# Fitting a nanobody to an HTH cro/C1-type domain-containing protein

The surface this nanobody covers on its target, an HTH cro/C1-type domain-containing protein, centres on the C-terminal helix, where aliphatic side chains mingle with serines. It extends to the end of a neighbouring helix and the loop beyond. All structures and binding outcomes here come from computational prediction rather than experiment.

Target sequence: MNHTELKALRRFFFLDIVDAANLIAGVSARTWQRYEKGTVTIHKDVVEKINKLKQERKEILKKLSAGEVVNINVTAERNEQELTKILISSVSAELIAKS

Starting nanobody: QVQLQESGGGLVQAGGSLRLSCAASGRTSGIIAMGWFRQAPGKEREFVTAIHWEFGYSNYADSVKGRFTISRDNAKNTAYLQMNSLKPEDTAVYYCAGLEIIGGPRRRKEVYWGQGTQVTVSS

Computed backbone of the complex, before any changes:
């Protein structure tokens, strides 16, 4: 994953830099900006998390497209719950745009 | 059926502000998101912003970020678009749209569009 792909995926997920830094990586917004500029190597844990979010977003898209309610797992950690809510929001906008 | 009605469009000078409203009526209980799109003459309709009805998360096209703010009033089934620091390139017909998830044995998604409201920004 390169820095331009990271920026594109962050925007695709409906994340601003502050939220991406906090919810995905647990880093400062400045560190995240350096990832996106390509001046710092993206940590492998961040790449793994992004790949998991891509898969989760695909499943949310499939469910909402079929008219299924997507529930928040209330036993998950707070950051995971927030990321799922944000992914639902980004899928919802995509479904409107494609209509 | 859901009906969407935009209001608040008009003519404004560059640097000015407008507030658009989109009121939803009819069977609105399944609305999960609302958004704003715009279409300038000779161009394709483009995304401006959207907000999730329950969670309140929103996103913005780059061209409007920092100048436009989406909000909603769930009790009134109304979404708002506050447009500040308007530029001539913001001139377009602005459309409200909503996503509804309908539960039950005949569950489905539905998308509804308003009729559009003209925004014209003069220099």
């Amino acid at each position: 994953m390169n820095h331009t792909e990271l920026k594109a995926l962050r925007r695709f997920f409906f994340l601003d830099i502050v939220d991406a830094a906090n919810l995905i990586a647990g880093v400062s917004a400045r560190t995240w900006q350096r990832y996106e500029k390509g001046t710092v190597t993206i940590h492998k844990d961040v790449v793994e998390k992004i790949n998991k979010l891509k898969q989760e977003r695909k499943e949310i898209l499939k469910k909402l497209s079929a008219g299924e309610v997507v529930n928040i797992n209330v036993t998950a950690e707070r950051n995971e719950q927030e990321l799922t809510k944000i992914l639902i929001s980004s899928v919802s906008a995509e479904l409107i745009a494609k209509s | 059926q859901v009906q969407l009605q935009e209001s608040g469009g008009g003519l404004v000078q560059a640097g000015g502000s407008l507030r658009l409203s989109c009121a939803a009526s009819g069977r609105t209980s399944g609305i999960i998101a609302m958004g704003w799109f715009r279409q300038a003459p000779g161009k394709e309709r483009e995304f401006v912003t959207a907000i999730h009805w329950e969670f309140g998360y929103s996103n913005y096209a780059d061209s409007v970020k920092g100048r436009f703010t989406i909000s909603r009033d769930n009790a009134k089934n109304t979404a708002y678009l506050q447009m500040n620091s308007l530029k001539p390139e913001d001139t377009a017909v602005y459309y409200c749209a909503g996503l509804e998830i309908i539960g039950g044995p005949r569950r489905r998604k539905e998308v509804y569009w308003g009729q559009g409201t003209q925004v014209t920004v003069s220099s």

Residues are numbered sequentially along each chain, not by an antibody scheme. Initially, the binder's CDR2 lies against target Glu82 through Ser89, and framework residues Phe37 and Trp113 meet target Ile96. CDR1 touches target Leu64, while CDR3 spans the helix's end and the loop around target Gly67.

Every swap is in the binder. Each mutant is built on and compared with the incumbent, the best design so far, and its swaps carry forward only if it takes over.

## 1. Y57H and L99W

Suppose Y57H and L99W are introduced: what happens to binding?

Predicted binding decreases sharply. In the starting design, Tyr57 hydrogen-bonds to target Glu82, and Leu99 rests against target Ser92, Leu95 and Ile96. The mutant cannot be placed reliably, so explanations are tentative: histidine may fall short, or tryptophan may crowd the helix.

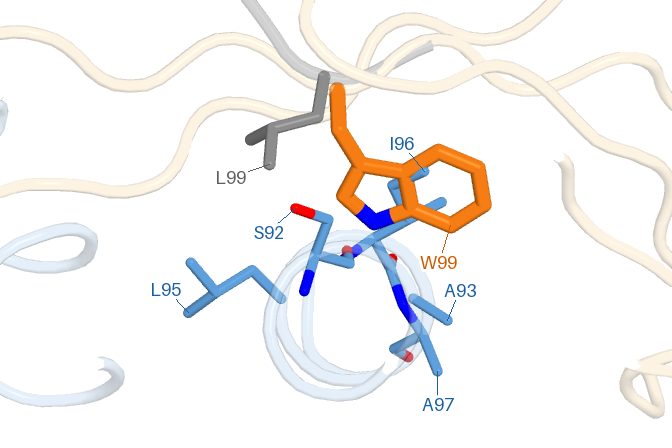
L99W is overlaid on the earlier pose near target Ser92, Leu95 and Ile96, with the old side chain gray, the new one orange and target residues blue. Here and below, any dashes link polar atoms that lie close in one sampled model; a bond that most other predictions lack is treated as absent in the text.

## 2. A33F and E110H

Were the binder to carry A33F and E110H, how would it fare?

Likely better, and this mutant becomes the incumbent. Ala33 only grazes the helix, whereas Phe33 covers target Ser89, Ser92, Ala93 and Ile96. Binder Phe47 also gains contact with target Phe14 and Ala93. Position 110 has no stable contact either way, so the probable, though unisolated, cause is the ring filling space over small helix residues.

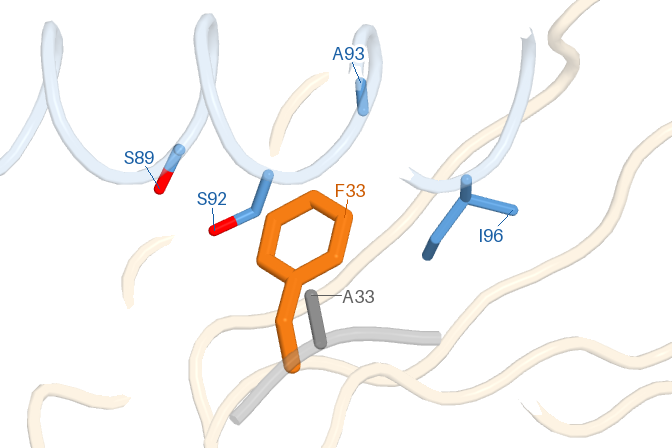
A33F is shown beside target Ser89, Ser92, Ala93 and Ile96.

## 3. Y57M and V111Q

What happens to binding in the mutant with Y57M and V111Q?

It is predicted to drop steeply, and no dependable pose emerges. The incumbent's Tyr57 touches target Ile86, and its Val111 touches target Ile96 and Ser99. Losing the ring or putting a polar amide against isoleucine could each weaken packing.

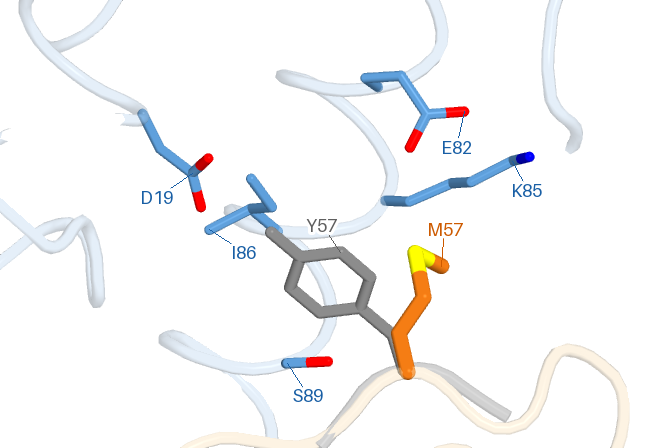
Y57M is overlaid on the earlier pose near target Glu82, Lys85 and Ile86.

## 4. F33W and Y57I

Could F33W and Y57I cost the binder some grip?

Yes, the modelled grip loosens greatly, leaving the pose uncertain. Tryptophan may be too large for Phe33's place over target Ser89 and Ser92, while branched isoleucine may not reproduce Tyr57's fit against target Ile86.

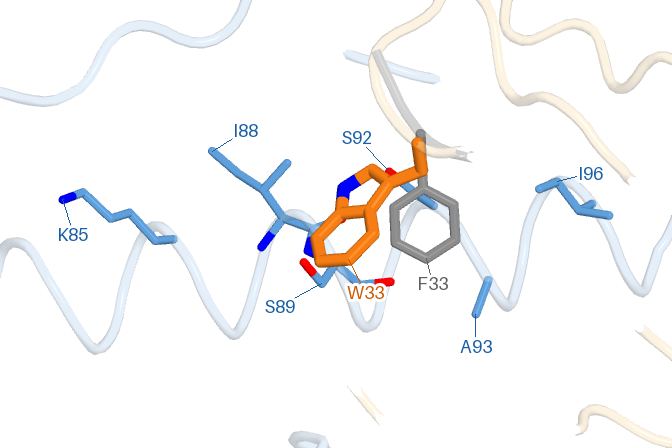
F33W is overlaid on the earlier pose near target Ser89, Ser92, Ala93 and Ile96.

## 5. N59K and R107K

Do N59K and R107K make a tighter or a looser binder than the incumbent?

Much looser, by prediction, with no trustworthy pose. In the incumbent, Asn59 hydrogen-bonds to the backbone of target Phe14, and Arg107 forms a salt bridge with target Glu68. Lysine has neither the compact amide nor the broad guanidinium group, so either site could suffer.

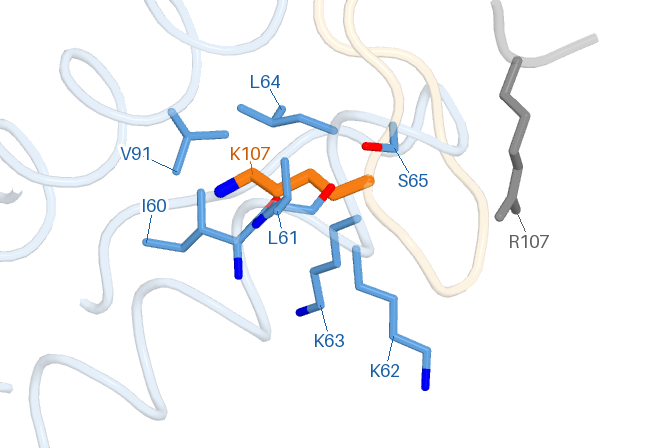
R107K is overlaid on the earlier pose with target Lys63, Leu64 and Ser65.

## 6. F33L and L99K

How does predicted affinity change with F33L and L99K?

It falls a long way, and the complex is not confidently modelled. The incumbent's Phe33 and Leu99 both press against target Ser92 and Ile96. Leucine may leave a gap at 33, and lysine may bury an unpaired charge at 99.

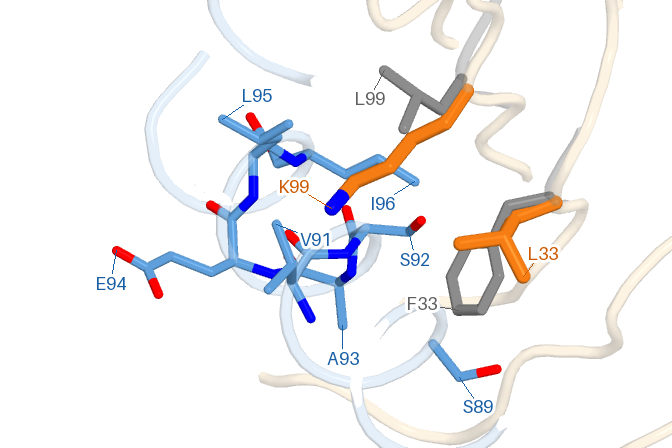
F33L and L99K are overlaid on the earlier pose near target Ser89, Ser92, Leu95 and Ile96.

## 7. I32Y, F55D and G103E

If I32Y, F55D and G103E go in together, what happens to binding?

Predicted binding increases, and all three swaps carry forward. Ile32 scarcely reaches the target, but Tyr32 nestles among target Leu64, Val69 and Ile88 and hydrogen-bonds to the backbone of target Val70. Glu103 adds packing against target Val69, while Asp55 gives up Phe55's hold on target Ile72 and Lys85. Gains along the loop plausibly outweigh that loss, although no swap is tested alone.

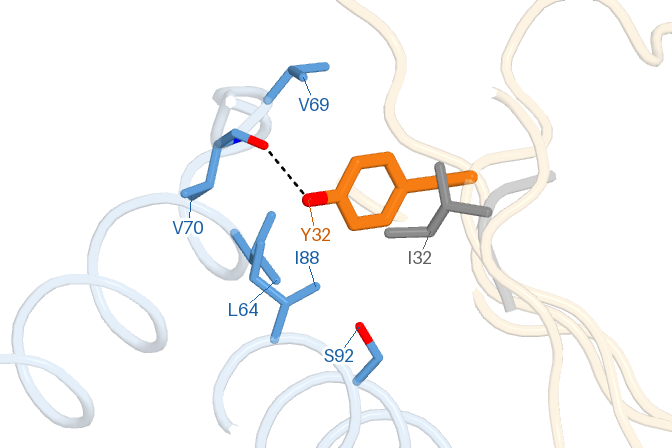
I32Y is shown among target Leu64, Val69, Val70 and Ile88.

## 8. F33H, N59L and V111T

How would a binder carrying F33H, N59L and V111T fare against the incumbent?

Far worse, the prediction says, without a reliable pose. Histidine and threonine bring polarity to two positions that touch target Ile96. Leucine cannot make the side-chain hydrogen bond that Asn59 now offers target Ser89. Any of these mismatches could contribute.

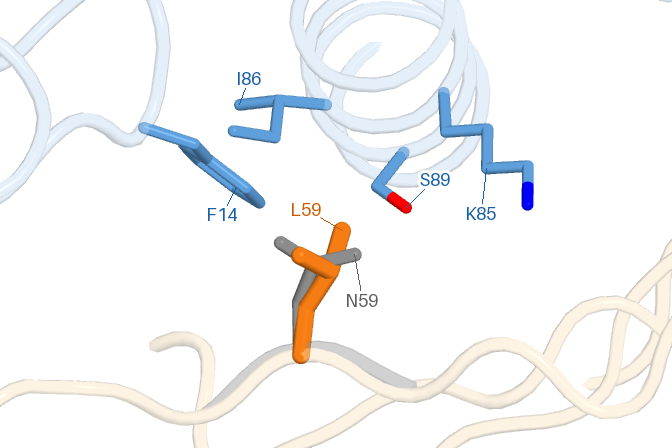
N59L is overlaid on the earlier pose near target Phe14, Ile86 and Ser89.

## 9. Y57V and R107E

What becomes of binding with Y57V and R107E?

It is expected to go far down, and the pose is unresolved. Valine cannot supply Tyr57's hydrogen bond to target Glu82. Glutamate at 107 could turn the salt bridge with target Glu68 into repulsion.

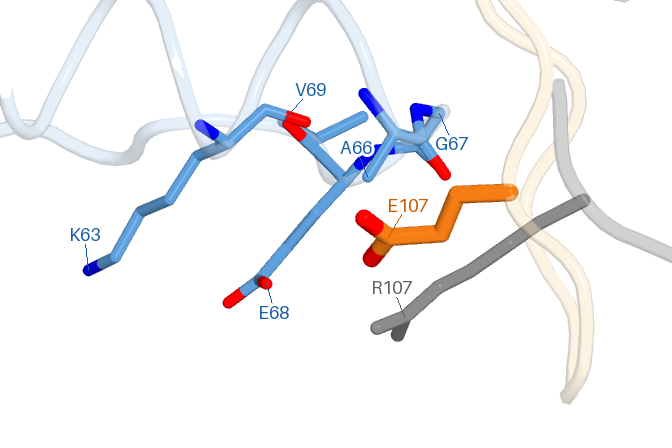
R107E is overlaid on the earlier pose near target Ala66, Gly67 and Glu68.

## 10. Y32L and I101N

Could Y32L and I101N weaken the binder's hold?

Yes, the predicted hold loosens markedly. Leu32 merely brushes target Leu64, losing tyrosine's packing and backbone bond. Asn101 gains a hydrogen bond to the backbone of target Gly67 but sheds Ile101's contacts with target Leu64, Glu68 and Val69. The new bond apparently cannot repay these losses.

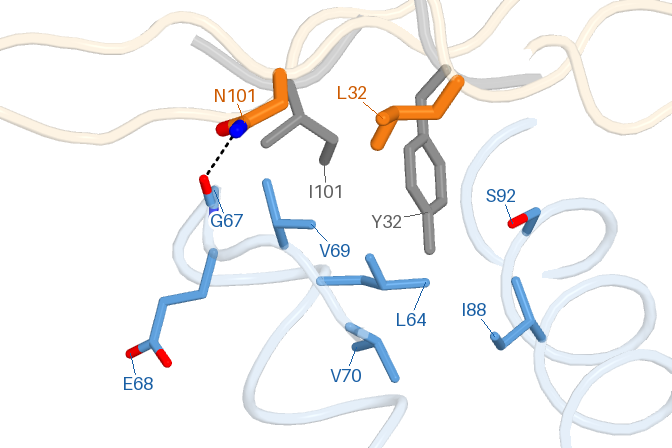
I101N and Y32L are shown with target Leu64, Gly67, Val69 and Val70.

## 11. Y32F and V111W

Is the mutant with Y32F and V111W tighter or looser than the incumbent?

It is computed to be much looser, with no convincing placement. Phenylalanine lacks the hydroxyl that presumably links Tyr32 to target Val70, and tryptophan may overfill Val111's space beside target Ile96 and Ser99.

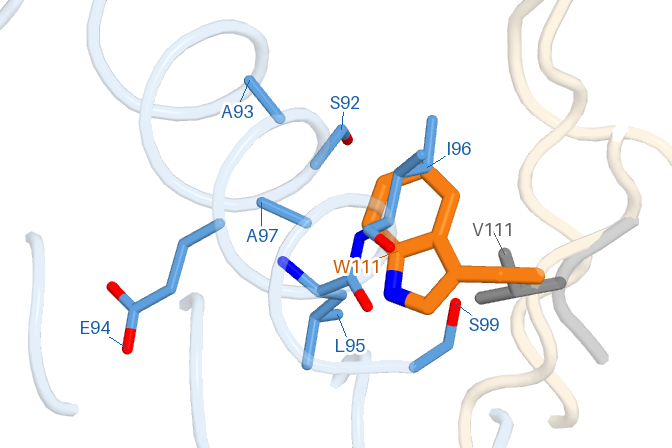
V111W is overlaid on the earlier pose near target Leu95, Ile96 and Ser99.

## 12. Y32F and I101P

What change in predicted affinity follows Y32F and I101P?

A large fall. Of their predecessors' contacts, Phe32 keeps only target Leu64 and Pro101 only target Gly67. Binder Glu103 and Arg107 also lose packing on the loop. The missing hydroxyl may matter, but proline could equally be reshaping CDR3.

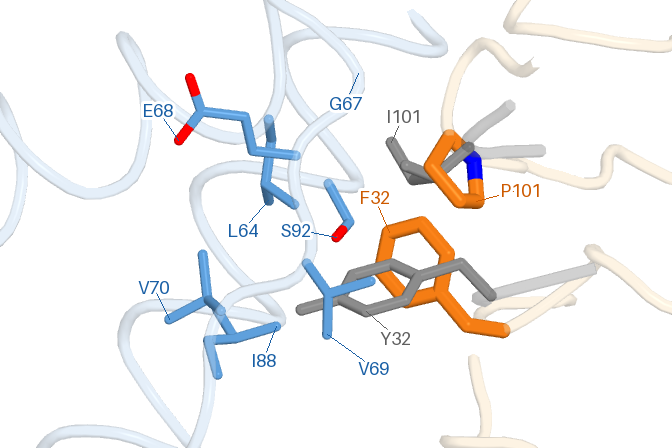
Y32F and I101P are shown with target Leu64, Gly67, Val69 and Val70.

## 13. F33A, D55F and R107K

Suppose the binder takes F33A, D55F and R107K: how does binding respond?

Predicted binding decreases greatly. Phe55 recovers contact with target Ile72 and Lys85, but Ala33 hardly meets the helix. Lys107 loses arginine's links to target Ala66 and Glu68. The vacated space at 33 is a plausible cause, consistent with mutant 2.

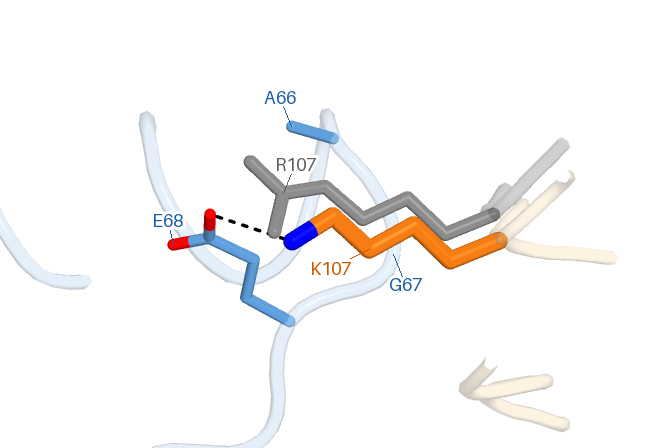
R107K is shown beside target Ala66, Gly67 and Glu68.

## 14. L99D and I101L

Were L99D and I101L present, how would the binder fare?

Likely far worse, and no credible pose is found. Aspartate would put a charge where Leu99 covers target Ser92 and Ile96, probably a costly place to shed water. Leucine's different branching may also disturb Ile101's fit against target Leu64 and Val69.

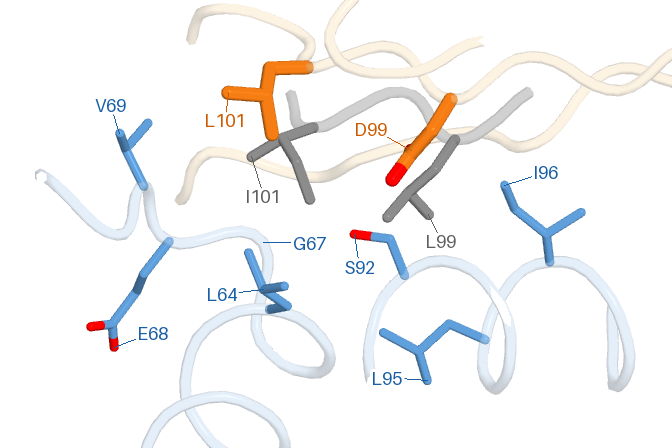
I101L and L99D are shown with target Leu64, Val69, Ser92 and Ile96.

## 15. E54S and R106E

What happens to binding in the mutant with E54S and R106E?

It is predicted to go up, making this the incumbent. Neither position holds a lasting target contact before or after, but binder Asp55 gains a salt bridge to target Lys85. Removing the adjacent negative charge may help Asp55 settle there, though direct contacts do not explain the gain.

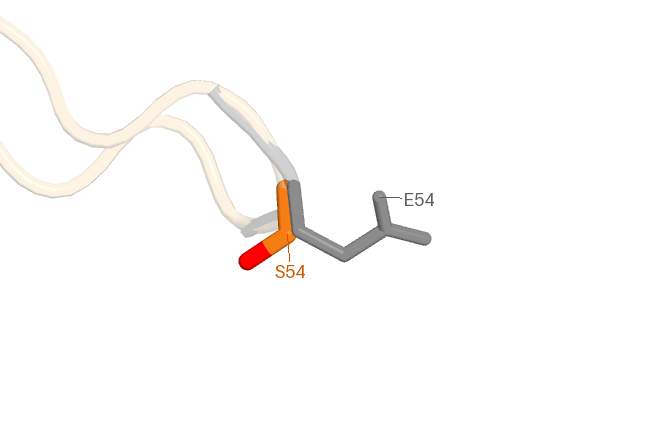
E54S is shown with no target residue near enough to draw.

## 16. Y57K, A97W and L99I

Could Y57K, A97W and L99I cost the binder some grip?

Yes, the computed grip slackens severely, and the pose is in doubt. Lysine removes Tyr57's ring from target Lys85 and Ile86. Near target Ile96, tryptophan adds bulk where binder Ala97 makes only glancing contact, and isoleucine alters Leu99's shape. Any of these might spoil the fit.

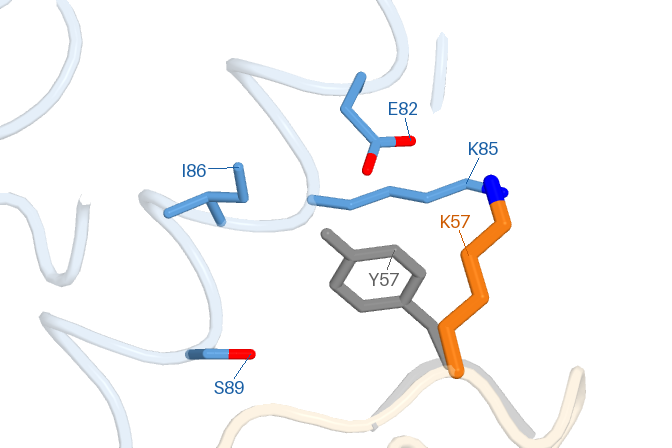
Y57K is overlaid on the earlier pose near target Glu82, Lys85 and Ile86.

## 17. Y32H and L99M

Do Y32H and L99M tighten or loosen binding?

They loosen predicted binding considerably, leaving no reliable complex to inspect. Histidine may not reach the backbone of target Val70 as Tyr32 does, and flexible methionine may sit less snugly than Leu99 on target Ser92 and Ile96.

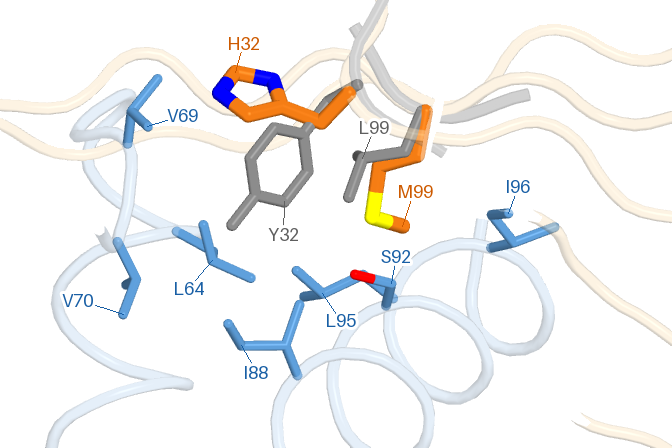
L99M and Y32H are overlaid on the earlier pose near target Leu64, Val70, Ser92 and Ile96.

## 18. Y57R and E103Q

How does predicted affinity respond to Y57R and E103Q?

It falls sharply, even though Arg57 forms a salt bridge with target Glu82 and still touches target Lys85 and Ile86. Gln103 stays against target Val69 but loses Glu103's bond to its backbone, and Tyr32's bond to target Val70 disappears too. The new charge pair may not compensate for a less secure loop.

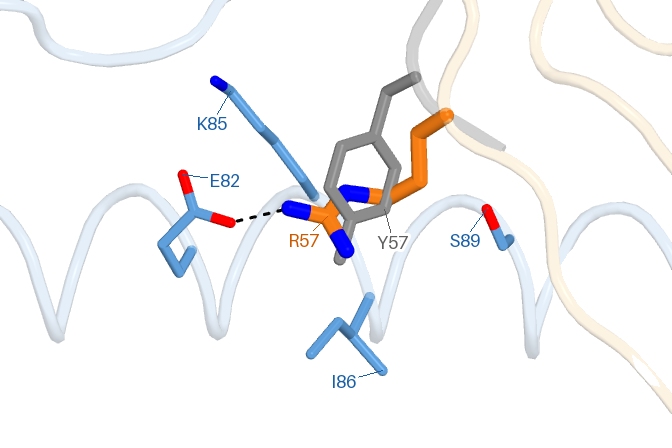
Y57R is shown beside target Glu82, Lys85, Ile86 and Ser89.

## 19. F33A and K109R

If F33A and K109R are introduced, what happens to binding?

Predicted binding decreases steeply. Arg109 keeps lysine's contacts with target Ser65 and Leu95 and adds a backbone hydrogen bond to the former. Ala33, however, surrenders the ring's packing on the helix, and binder His52 loses target Lys85 and Ile88. The same losses in mutant 13 point toward F33A.

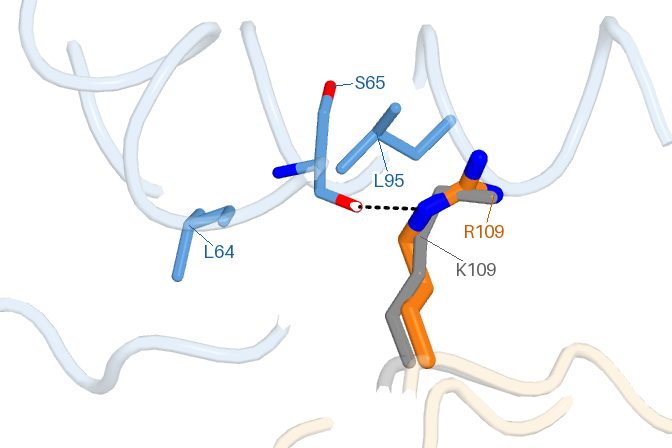
K109R is shown beside target Leu64, Ser65 and Leu95.

## The resulting design and what the target wants

The best design overall is mutant 15, predicted to bind far better than the start. It carries I32Y, A33F, E54S, F55D, G103E, R106E and E110H.

Final sequence: QVQLQESGGGLVQAGGSLRLSCAASGRTSGIYFMGWFRQAPGKEREFVTAIHWSDGYSNYADSVKGRFTISRDNAKNTAYLQMNSLKPEDTAVYYCAGLEIIEGPERRKHVYWGQGTQVTVSS

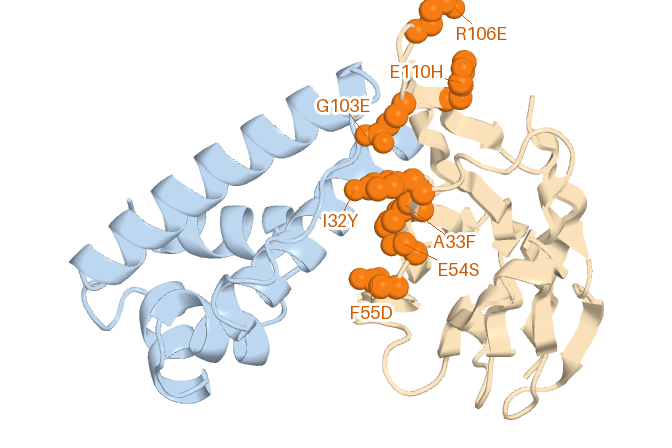
The whole final complex is shown with the target pale blue, the binder pale orange and side chains that differ from the start as orange spheres.

Because swaps always come in groups, preferences at single positions are inferences. Along the helix, the predictions favor a closely fitted hydrophobic surface: binder Phe33 over target Ser89 and Ser92, joined by binder Phe37, Leu99, Val111 and Trp113 around target Ile96. At the target's Leu64 to Val70 stretch, they favor packing combined with backbone hydrogen bonds, supplied together by binder Tyr32, Ile101 and Glu103.

Toward the helix's charged end, the favored binder pairs Tyr57 with target Glu82 and Asp55 with target Lys85, while its polar His52 and Asn59 bond to target Ser89. Binder Arg107 stays against target Gly67, but its earlier salt bridge is absent from the final model and so seems dispensable.

The predictions argue against shrinking or enlarging binder Phe33, replacing Tyr32, Tyr57 or Ile101, and putting polarity or extra bulk at 99 and 111. They also warn against judging a mutant by a new hydrogen bond or salt bridge when it gives up established contacts elsewhere.